The target is a bacterial HTH cro/C1-type domain-containing protein.

Target sequence: MGTKLPRKLEQKMQIVGEQIRLARLRRNLSIAQVAERATCSPLTVSRIEKGVPTVAIGIYLRVLYALQLDDDILLLAKEDAMGKALQDLSLKQRERASKKE

Starting minibinder sequence: HGISEREAEEAFDRFLDAFEEILEKNGFSAKFIDRVLDKVFEKYFKAEKKNRYDKDFLRDLRNVVEEELGEYYEDVEEAFEEALKEFEEALNQ

Folding the sequences together gives this model.
């Protein structure tokens, strides 16, 4: 059935799954209704809501689309403060070195 | 007195997890397990649409499992019936 994740990553997937389940419930939708809108089986929706990591990310996106939450995928890696901070530090170090010559 | 729609869904979810584990422990392939669980979902949603979780619904669940497993049903029967009994008890709180 697919790849086992380290426990920490598995827990994160379970949190994502629960968030999707709650979003569906807030909209008063059944699993079957979401499955119809997302063009996938009800079993697949159930697995997504449990955070099963072997379901393709594209299918996760189709379910999010059925809930009108598909824009959420654009947030992945968007806020990369650490990477931006490291990039800024490297640029400043090059500027300093060139000016001291 | 009645079970809420959310409570019935949660009870069914626990039953699905238990049944999937039973099938996995008995060596069925992932593809076959998916097929059986899809058919079980079909019966549940028919009952959910009618908001009716009676003995006919439970009989329909048992029948589809027996049909899909055929000769292998007796390998899982005891564990399956225990999981189904727990599901029935949750529905009838």
């Amino acid at each position: 059935m697919g790849t086992k994740l380290p426990r920490k990553l598995e827990q994160k997937m379970q949190i994502v799954g629960e968030q999707i389940r709650l979003a569906r419930l807030r909209r008063n939708l059944s699993i079957a209704q979401v499955a119809e809108r997302a063009t996938c089986s009800p079993l697949t929706v159930s697995r997504i809501e449990k955070g099963v990591p072997t379901v393709a990310i594209g299918i996760y996106l189709r379910v999010l689309y059925a809930l009108q939450l598909d824009d959420d995928i654009l947030l992945l890696a968007k806020e990369d403060a650490m990477g931006k901070a490291l990039q800024d530090l490297s640029l400043k170090q090059r500027e300093r070195a060139s000016k001291k010559e | 007195h009645g079970i809420s729609e959310r409570e019935a869904e949660e009870a069914f979810d626990r039953f699905l997890d238990a049944f999937e584990e039973i099938l996995e422990k008995n060596g069925f392939s992932a593809k076959f397990i998916d097929r059986v669980l899809d058919k079980v979902f079909e019966k549940y949603f028919k009952a959910e649409k009618k908001n009716r979780y009676d003995k006919d619904f439970l009989r329909d669940l048992r029948n589809v499992v027996e049909e899909e497993l055929g000769e292998y049903y007796e390998d899982v029967e005891e564990a399956f019936e225990e999981a189904l009994k727990e599901f029935e008890e949750a529905l009838n709180q």

All structures and binding outcomes described here come from computational predictions of the complex, not from measurements.

## Design 1: Asp13His

Asp13His, in binder helix 1, reduces predicted binding. Asp13 forms a salt bridge with target Lys50, whereas the histidine variant cannot be placed reliably on the target. Histidine may be a poorer partner for the lysine, being bulkier and mostly uncharged. The starting sequence remains the baseline.

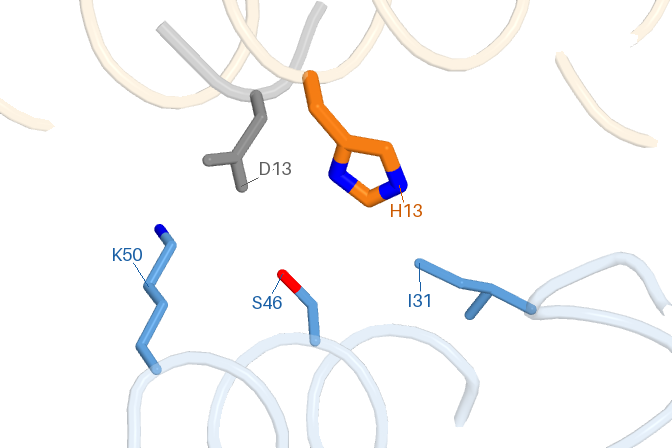
Asp13His with target Ile31, Ser46 and Lys50; the old side chain is gray, the new one orange and target residues blue. In every panel, a dashed line is a polar contact in that particular model; a bond that most other predictions lack is treated as absent in the text.

## Design 2: Arg6Leu

With Arg6Leu in helix 1, predicted binding is improved. Arg6 sits close to the similarly charged target Arg21, while Leu6 packs against target Leu25, so the edit probably trades repulsion for a hydrophobic contact. Elsewhere, binder Phe41 gains target Ile31, binder Phe45 loses target Ile31 and Pro42, and binder Glu9 approaches target Glu49. This design becomes the baseline.

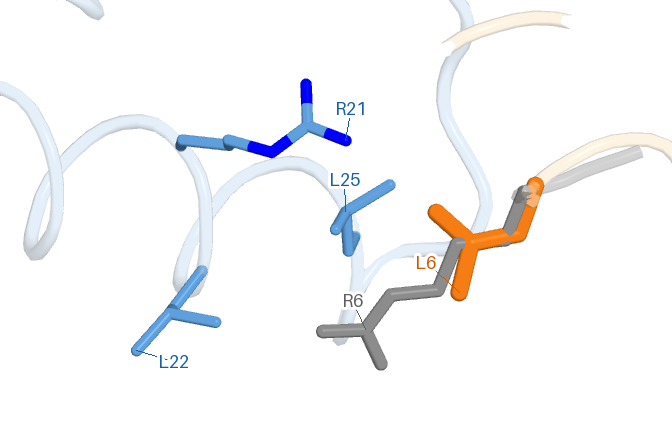
Arg6Leu with target Arg21, Leu22 and Leu25.

## Design 3: Leu6Arg/Leu16Phe/Phe41Met

Leu6Arg/Leu16Phe/Phe41Met scores below the baseline and is dropped. Before the edits, Leu16 in helix 1 only grazes target Leu43 and Ser46, while Phe41 in helix 2 covers target Ile31, Pro42, Leu43 and Ser46. The variant yields no dependable complex. Restoring the unfavorable Arg6 plausibly contributes, but the other effects cannot be separated.

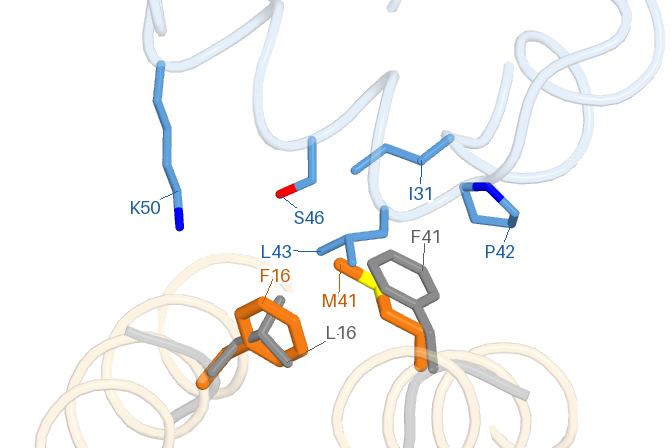
Phe41Met and Leu16Phe with target Ile31, Pro42, Leu43, Ser46 and Lys50.

## Design 4: Glu48Asp

Predicted binding is much weaker with Glu48Asp, which is not kept. Glu48, in helix 2, makes only marginal contact with target Ser30. Aspartate retains the charge and is one methylene shorter, yet the binder's position becomes uncertain. The contacts do not explain so large a loss.

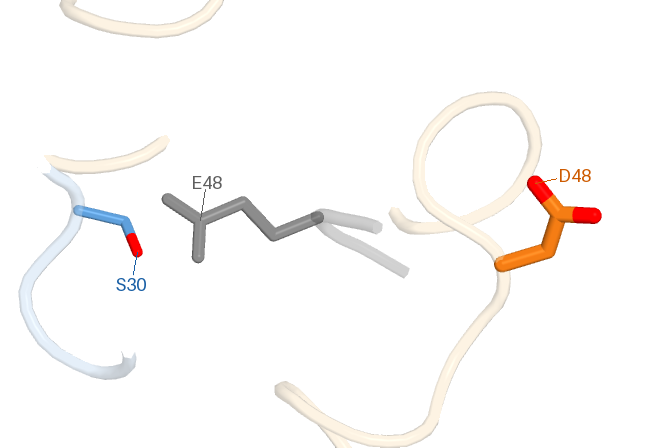
Glu48Asp, overlaid on the baseline pose, with target Ser30.

## Design 5: Leu6Arg/Leu58Ile/Phe87Leu

Leu6Arg/Leu58Ile/Phe87Leu is predicted to bind worse, leaving the baseline as it is. No reliable binding mode emerges. Binder Leu58 and Phe87, in helices 3 and 4, have no consistent target contact in the baseline, so any effect there is probably indirect. As in design 3, removing the leucine that meets target Leu25 is a likely contributor.

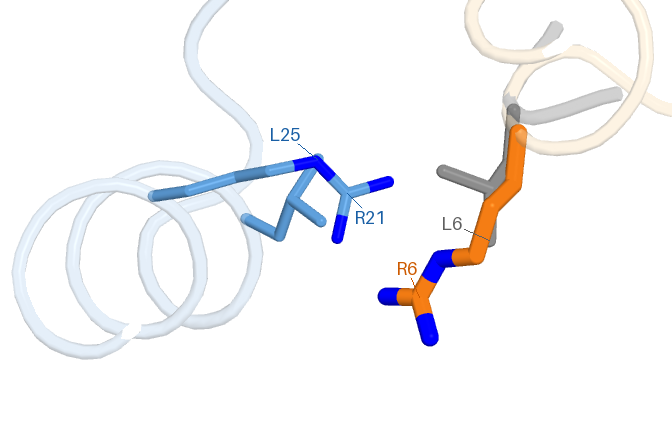
Leu6Arg with target Arg21 and Leu25.

## Design 6: Asp38Met/Phe41Met

The helix 2 pair Asp38Met/Phe41Met reduces predicted binding and is discarded. Met38 reaches target Ser41 and Pro42 as well as Leu43, which Asp38 already touches. Met41 keeps target Pro42 and Leu43 but gives up Ile31 and Ser46. Binder Phe45 regains target Pro42, and binder Glu9 moves away from target Ile31 and Glu49. Broader packing at one position thus need not improve the whole interface.

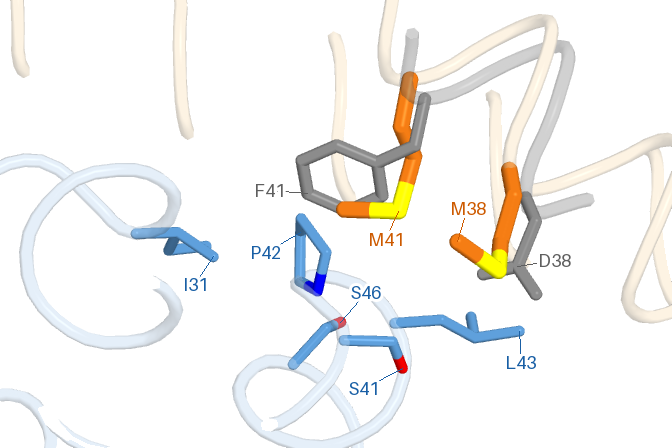
Asp38Met and Phe41Met with target Ile31, Ser41, Pro42, Leu43 and Ser46.

## Design 7: Phe41Met/Phe45Val

Phe41Met/Phe45Val scores far above the baseline and replaces it. Met41 again contacts only target Pro42 and Leu43. One turn along helix 2, Val45 lies against both Ala32 and Pro42 of the target, where Phe45 meets Ala32 alone. The compact valine may fit this surface better. Met41 also appears in two lower-scoring designs, which points toward valine, although neither edit is tested alone.

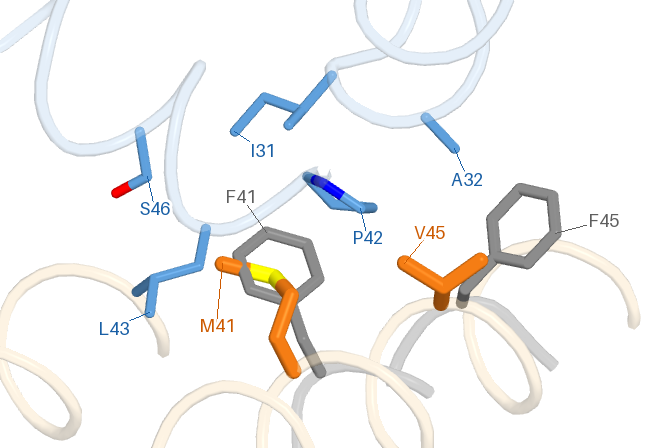
Phe41Met and Phe45Val with target Ile31, Ala32, Pro42, Leu43 and Ser46.

## Design 8: Glu5Asn/Asp13Ser/Asp38Asn

Predicted binding is stronger with Glu5Asn/Asp13Ser/Asp38Asn, and all three edits are carried forward. Ser13 replaces the salt bridge to target Lys50 with a hydrogen bond, suggesting that a small polar group suffices there. Asn38 rests on target Leu43 as Asp38 does, but without placing a charge beside a hydrophobic side chain. Binder position 5 has no persistent target contact either way. The individual contributions are unresolved.

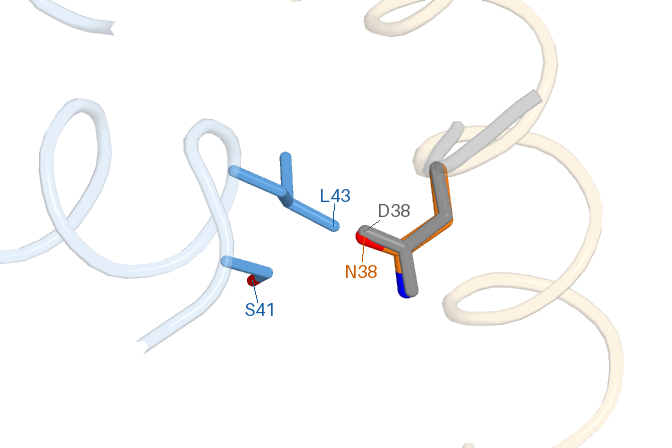
Asp38Asn with target Ser41 and Leu43.

## Design 9: Glu10Tyr/Asp34Tyr/Asn38Phe

Glu10Tyr/Asp34Tyr/Asn38Phe weakens predicted binding and is not retained. Tyr10 merely brushes target Arg21, the salt-bridge partner of Glu10. Tyr34 exchanges a salt bridge with target Arg47 for packing against target Leu43 and Arg47 and a hydrogen bond to Thr44. Phe38 contacts target Ser41 instead of Leu43, and binder Glu20 also loses its bridge to Arg47. The aromatic contacts apparently fail to compensate for the lost charge pairs.

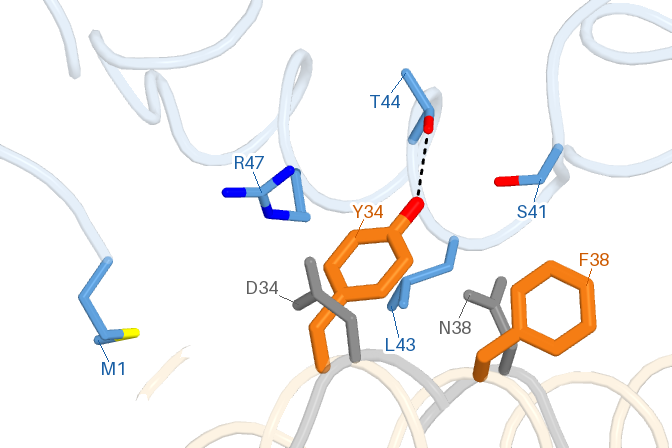
Asp34Tyr and Asn38Phe with target Ser41, Leu43, Thr44 and Arg47.

## Design 10: Asp34Gln/Leu37Asp

Asp34Gln/Leu37Asp, in helix 2, scores below the baseline and is set aside. Neutral Gln34 cannot keep the salt bridge to target Arg47, and Asp37 puts a carboxylate against target Leu43 in place of a hydrophobic partner. Either could be costly. Binder Glu20 also loses its bridge to Arg47, and binder Asp17 its packing against target Lys50.

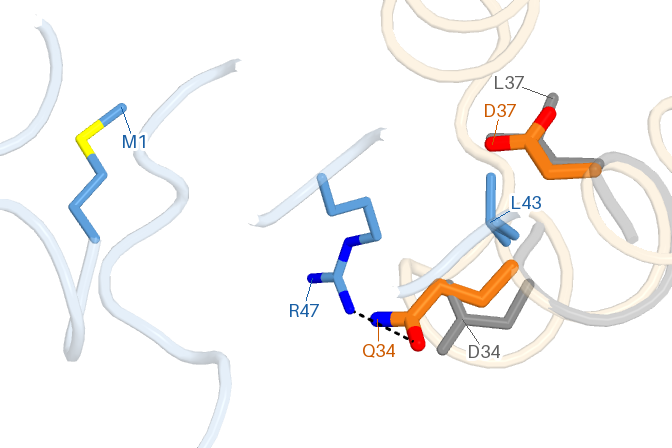
Asp34Gln and Leu37Asp with target Met1, Leu43 and Arg47.

## Design 11: Leu37Gln/Glu48Ala

With Leu37Gln/Glu48Ala, predicted binding is greatly reduced, and the baseline stands. Gln37 still meets target Leu43, Ala48 lacks the faint contact with target Ser30, and the bridge from binder Glu20 to target Arg47 disappears. Both designs with a polar residue at 37 lose that bridge, hinting that leucine supports it. Design 4, however, shows that position 48 is itself sensitive.

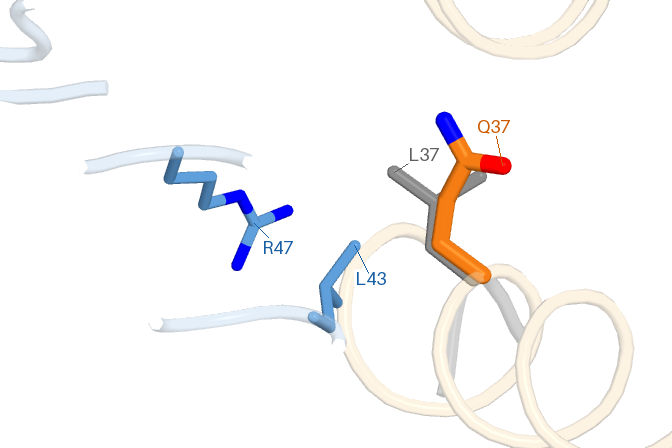
Leu37Gln with target Leu43 and Arg47.

## Design 12: Asp17Tyr/Glu20Trp/Asn38Trp

Asp17Tyr/Glu20Trp/Asn38Trp is predicted to bind far worse and is dropped. The edits remove the helix 1 acids that pair with target Lys50 and Arg47, and greatly enlarge the residue beside target Leu43. The resulting complex is too uncertain to interpret, but lost charge pairing and crowding are both plausible causes.

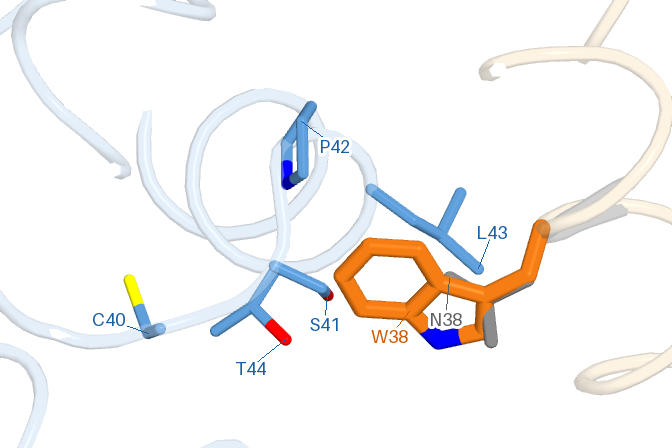
Asn38Trp, overlaid on the baseline pose, with target Cys40 through Thr44.

## Design 13: Glu9Leu/Asp34Glu

Glu9Leu/Asp34Glu sharply reduces predicted binding, so neither edit is kept. In the baseline, Glu9 bridges target Arg21 and Arg24 and lies against Ile31, while Asp34 pairs with target Arg47. The variant has no well-defined placement. Leucine cannot form salt bridges, which may account for the loss, though the longer acid at 34 could also contribute.

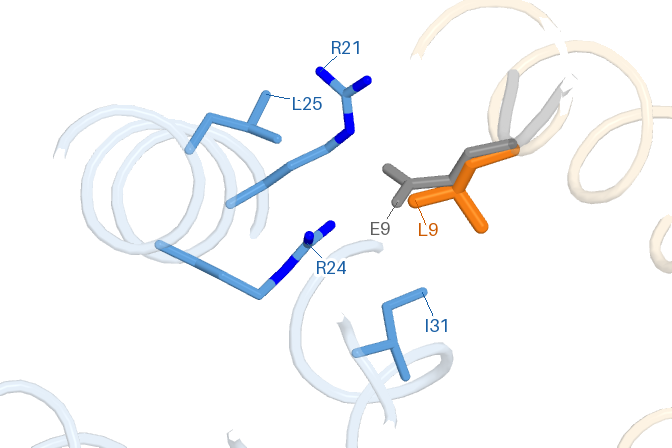
Glu9Leu, overlaid on the baseline pose, with target Arg21, Arg24, Leu25 and Ile31.

## Design 14: Glu24Lys/Ala30Glu/Met41Phe

Glu24Lys/Ala30Glu/Met41Phe is predicted to bind better and becomes the baseline. Phe41, now alongside Val45, recovers target Ile31 and Ser46 while keeping Pro42 and Leu43. Binder Asp17 stops packing against target Lys50 but retains the salt bridge. The ring's wider coverage is a plausible explanation, although binder Lys24 and Glu30, which make no regular target contact, could act indirectly.

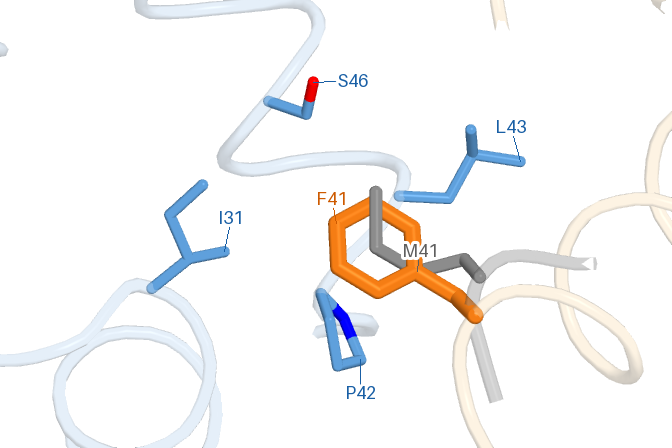
Met41Phe with target Ile31, Pro42, Leu43 and Ser46.

## Design 15: Asp34Lys/Val45Phe

Asp34Lys/Val45Phe scores far below the baseline and is discarded. Lysine reverses the charge that pairs with target Arg47, and phenylalanine restores bulk where valine meets target Ala32 and Pro42. The variant cannot be positioned with confidence. Earlier designs form a defined modelled complex with Phe45, so repulsion at 34 is a reasonable suspect, but it is not isolated.

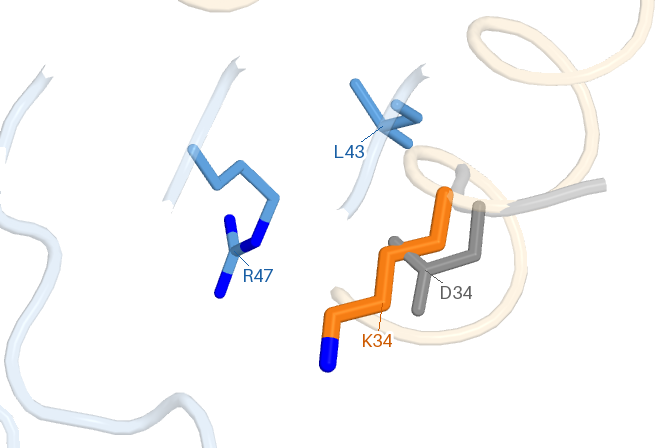
Asp34Lys with target Leu43 and Arg47.

## Design 16: Leu6Gln/Asp17Glu/Leu37Phe

Predicted binding is weaker with Leu6Gln/Asp17Glu/Leu37Phe, which is not adopted. Gln6 retains little of the contact with target Leu25, whereas Glu17 still bridges target Lys50 and Phe37 still meets target Leu43. Binder Asp34 gains contact with Leu43, but binder Glu9 loses its bridge to target Arg21. The losses around binder positions 6 and 9 offer the simplest explanation.

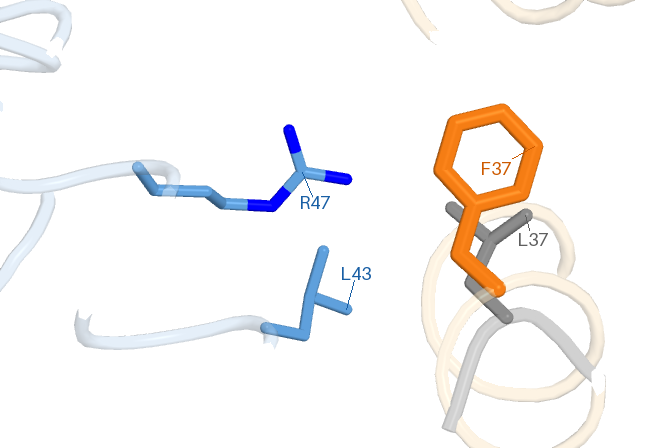
Leu37Phe with target Leu43 and Arg47.

## Final design and target preferences

The best overall is design 14, which is predicted to bind far better than the start and forms a confidently modelled interface. It carries Glu5Asn/Arg6Leu/Asp13Ser/Glu24Lys/Ala30Glu/Asp38Asn/Phe45Val.

Final sequence: HGISNLEAEEAFSRFLDAFEEILKKNGFSEKFIDRVLNKVFEKYVKAEKKNRYDKDFLRDLRNVVEEELGEYYEDVEEAFEEALKEFEEALNQ

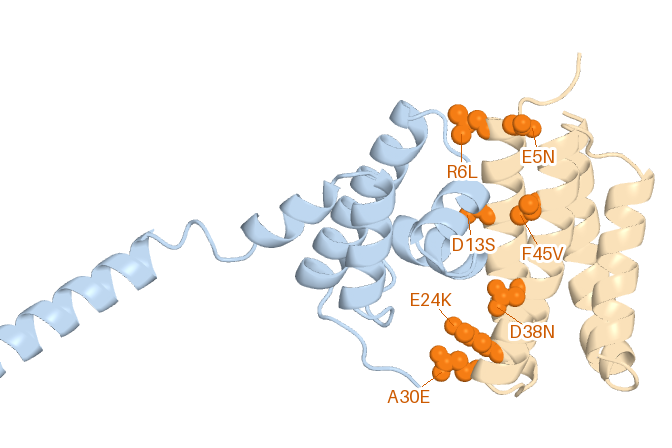
The final complex, with the target pale blue, the binder pale orange and side chains that differ from the start as orange spheres.

The predictions favor a binder that meets the target's basic residues with acids: Glu9 for target Arg21 and Arg24, Glu10 for Arg21, Asp17 for Lys50, and Glu20 and Asp34 for Arg47. Hydrophobic residues supply most of the packing: Leu6 against target Leu25, Leu37 against Leu43, Phe41 across Ile31, Pro42, Leu43 and Ser46, and a compact Val45 against Ala32 and Pro42. Small neutral polar residues suit binder positions 13 and 38, which hydrogen-bond to target Lys50 and Ser41, respectively.

The predictions disfavor binder Arg6, His13 and, for reasons the contacts leave open, Asp48. On the less direct evidence of combined edits, they also argue against polar residues at 6 or 37, bulky residues at 38 or 45, and replacing the interface acids with neutral or basic side chains.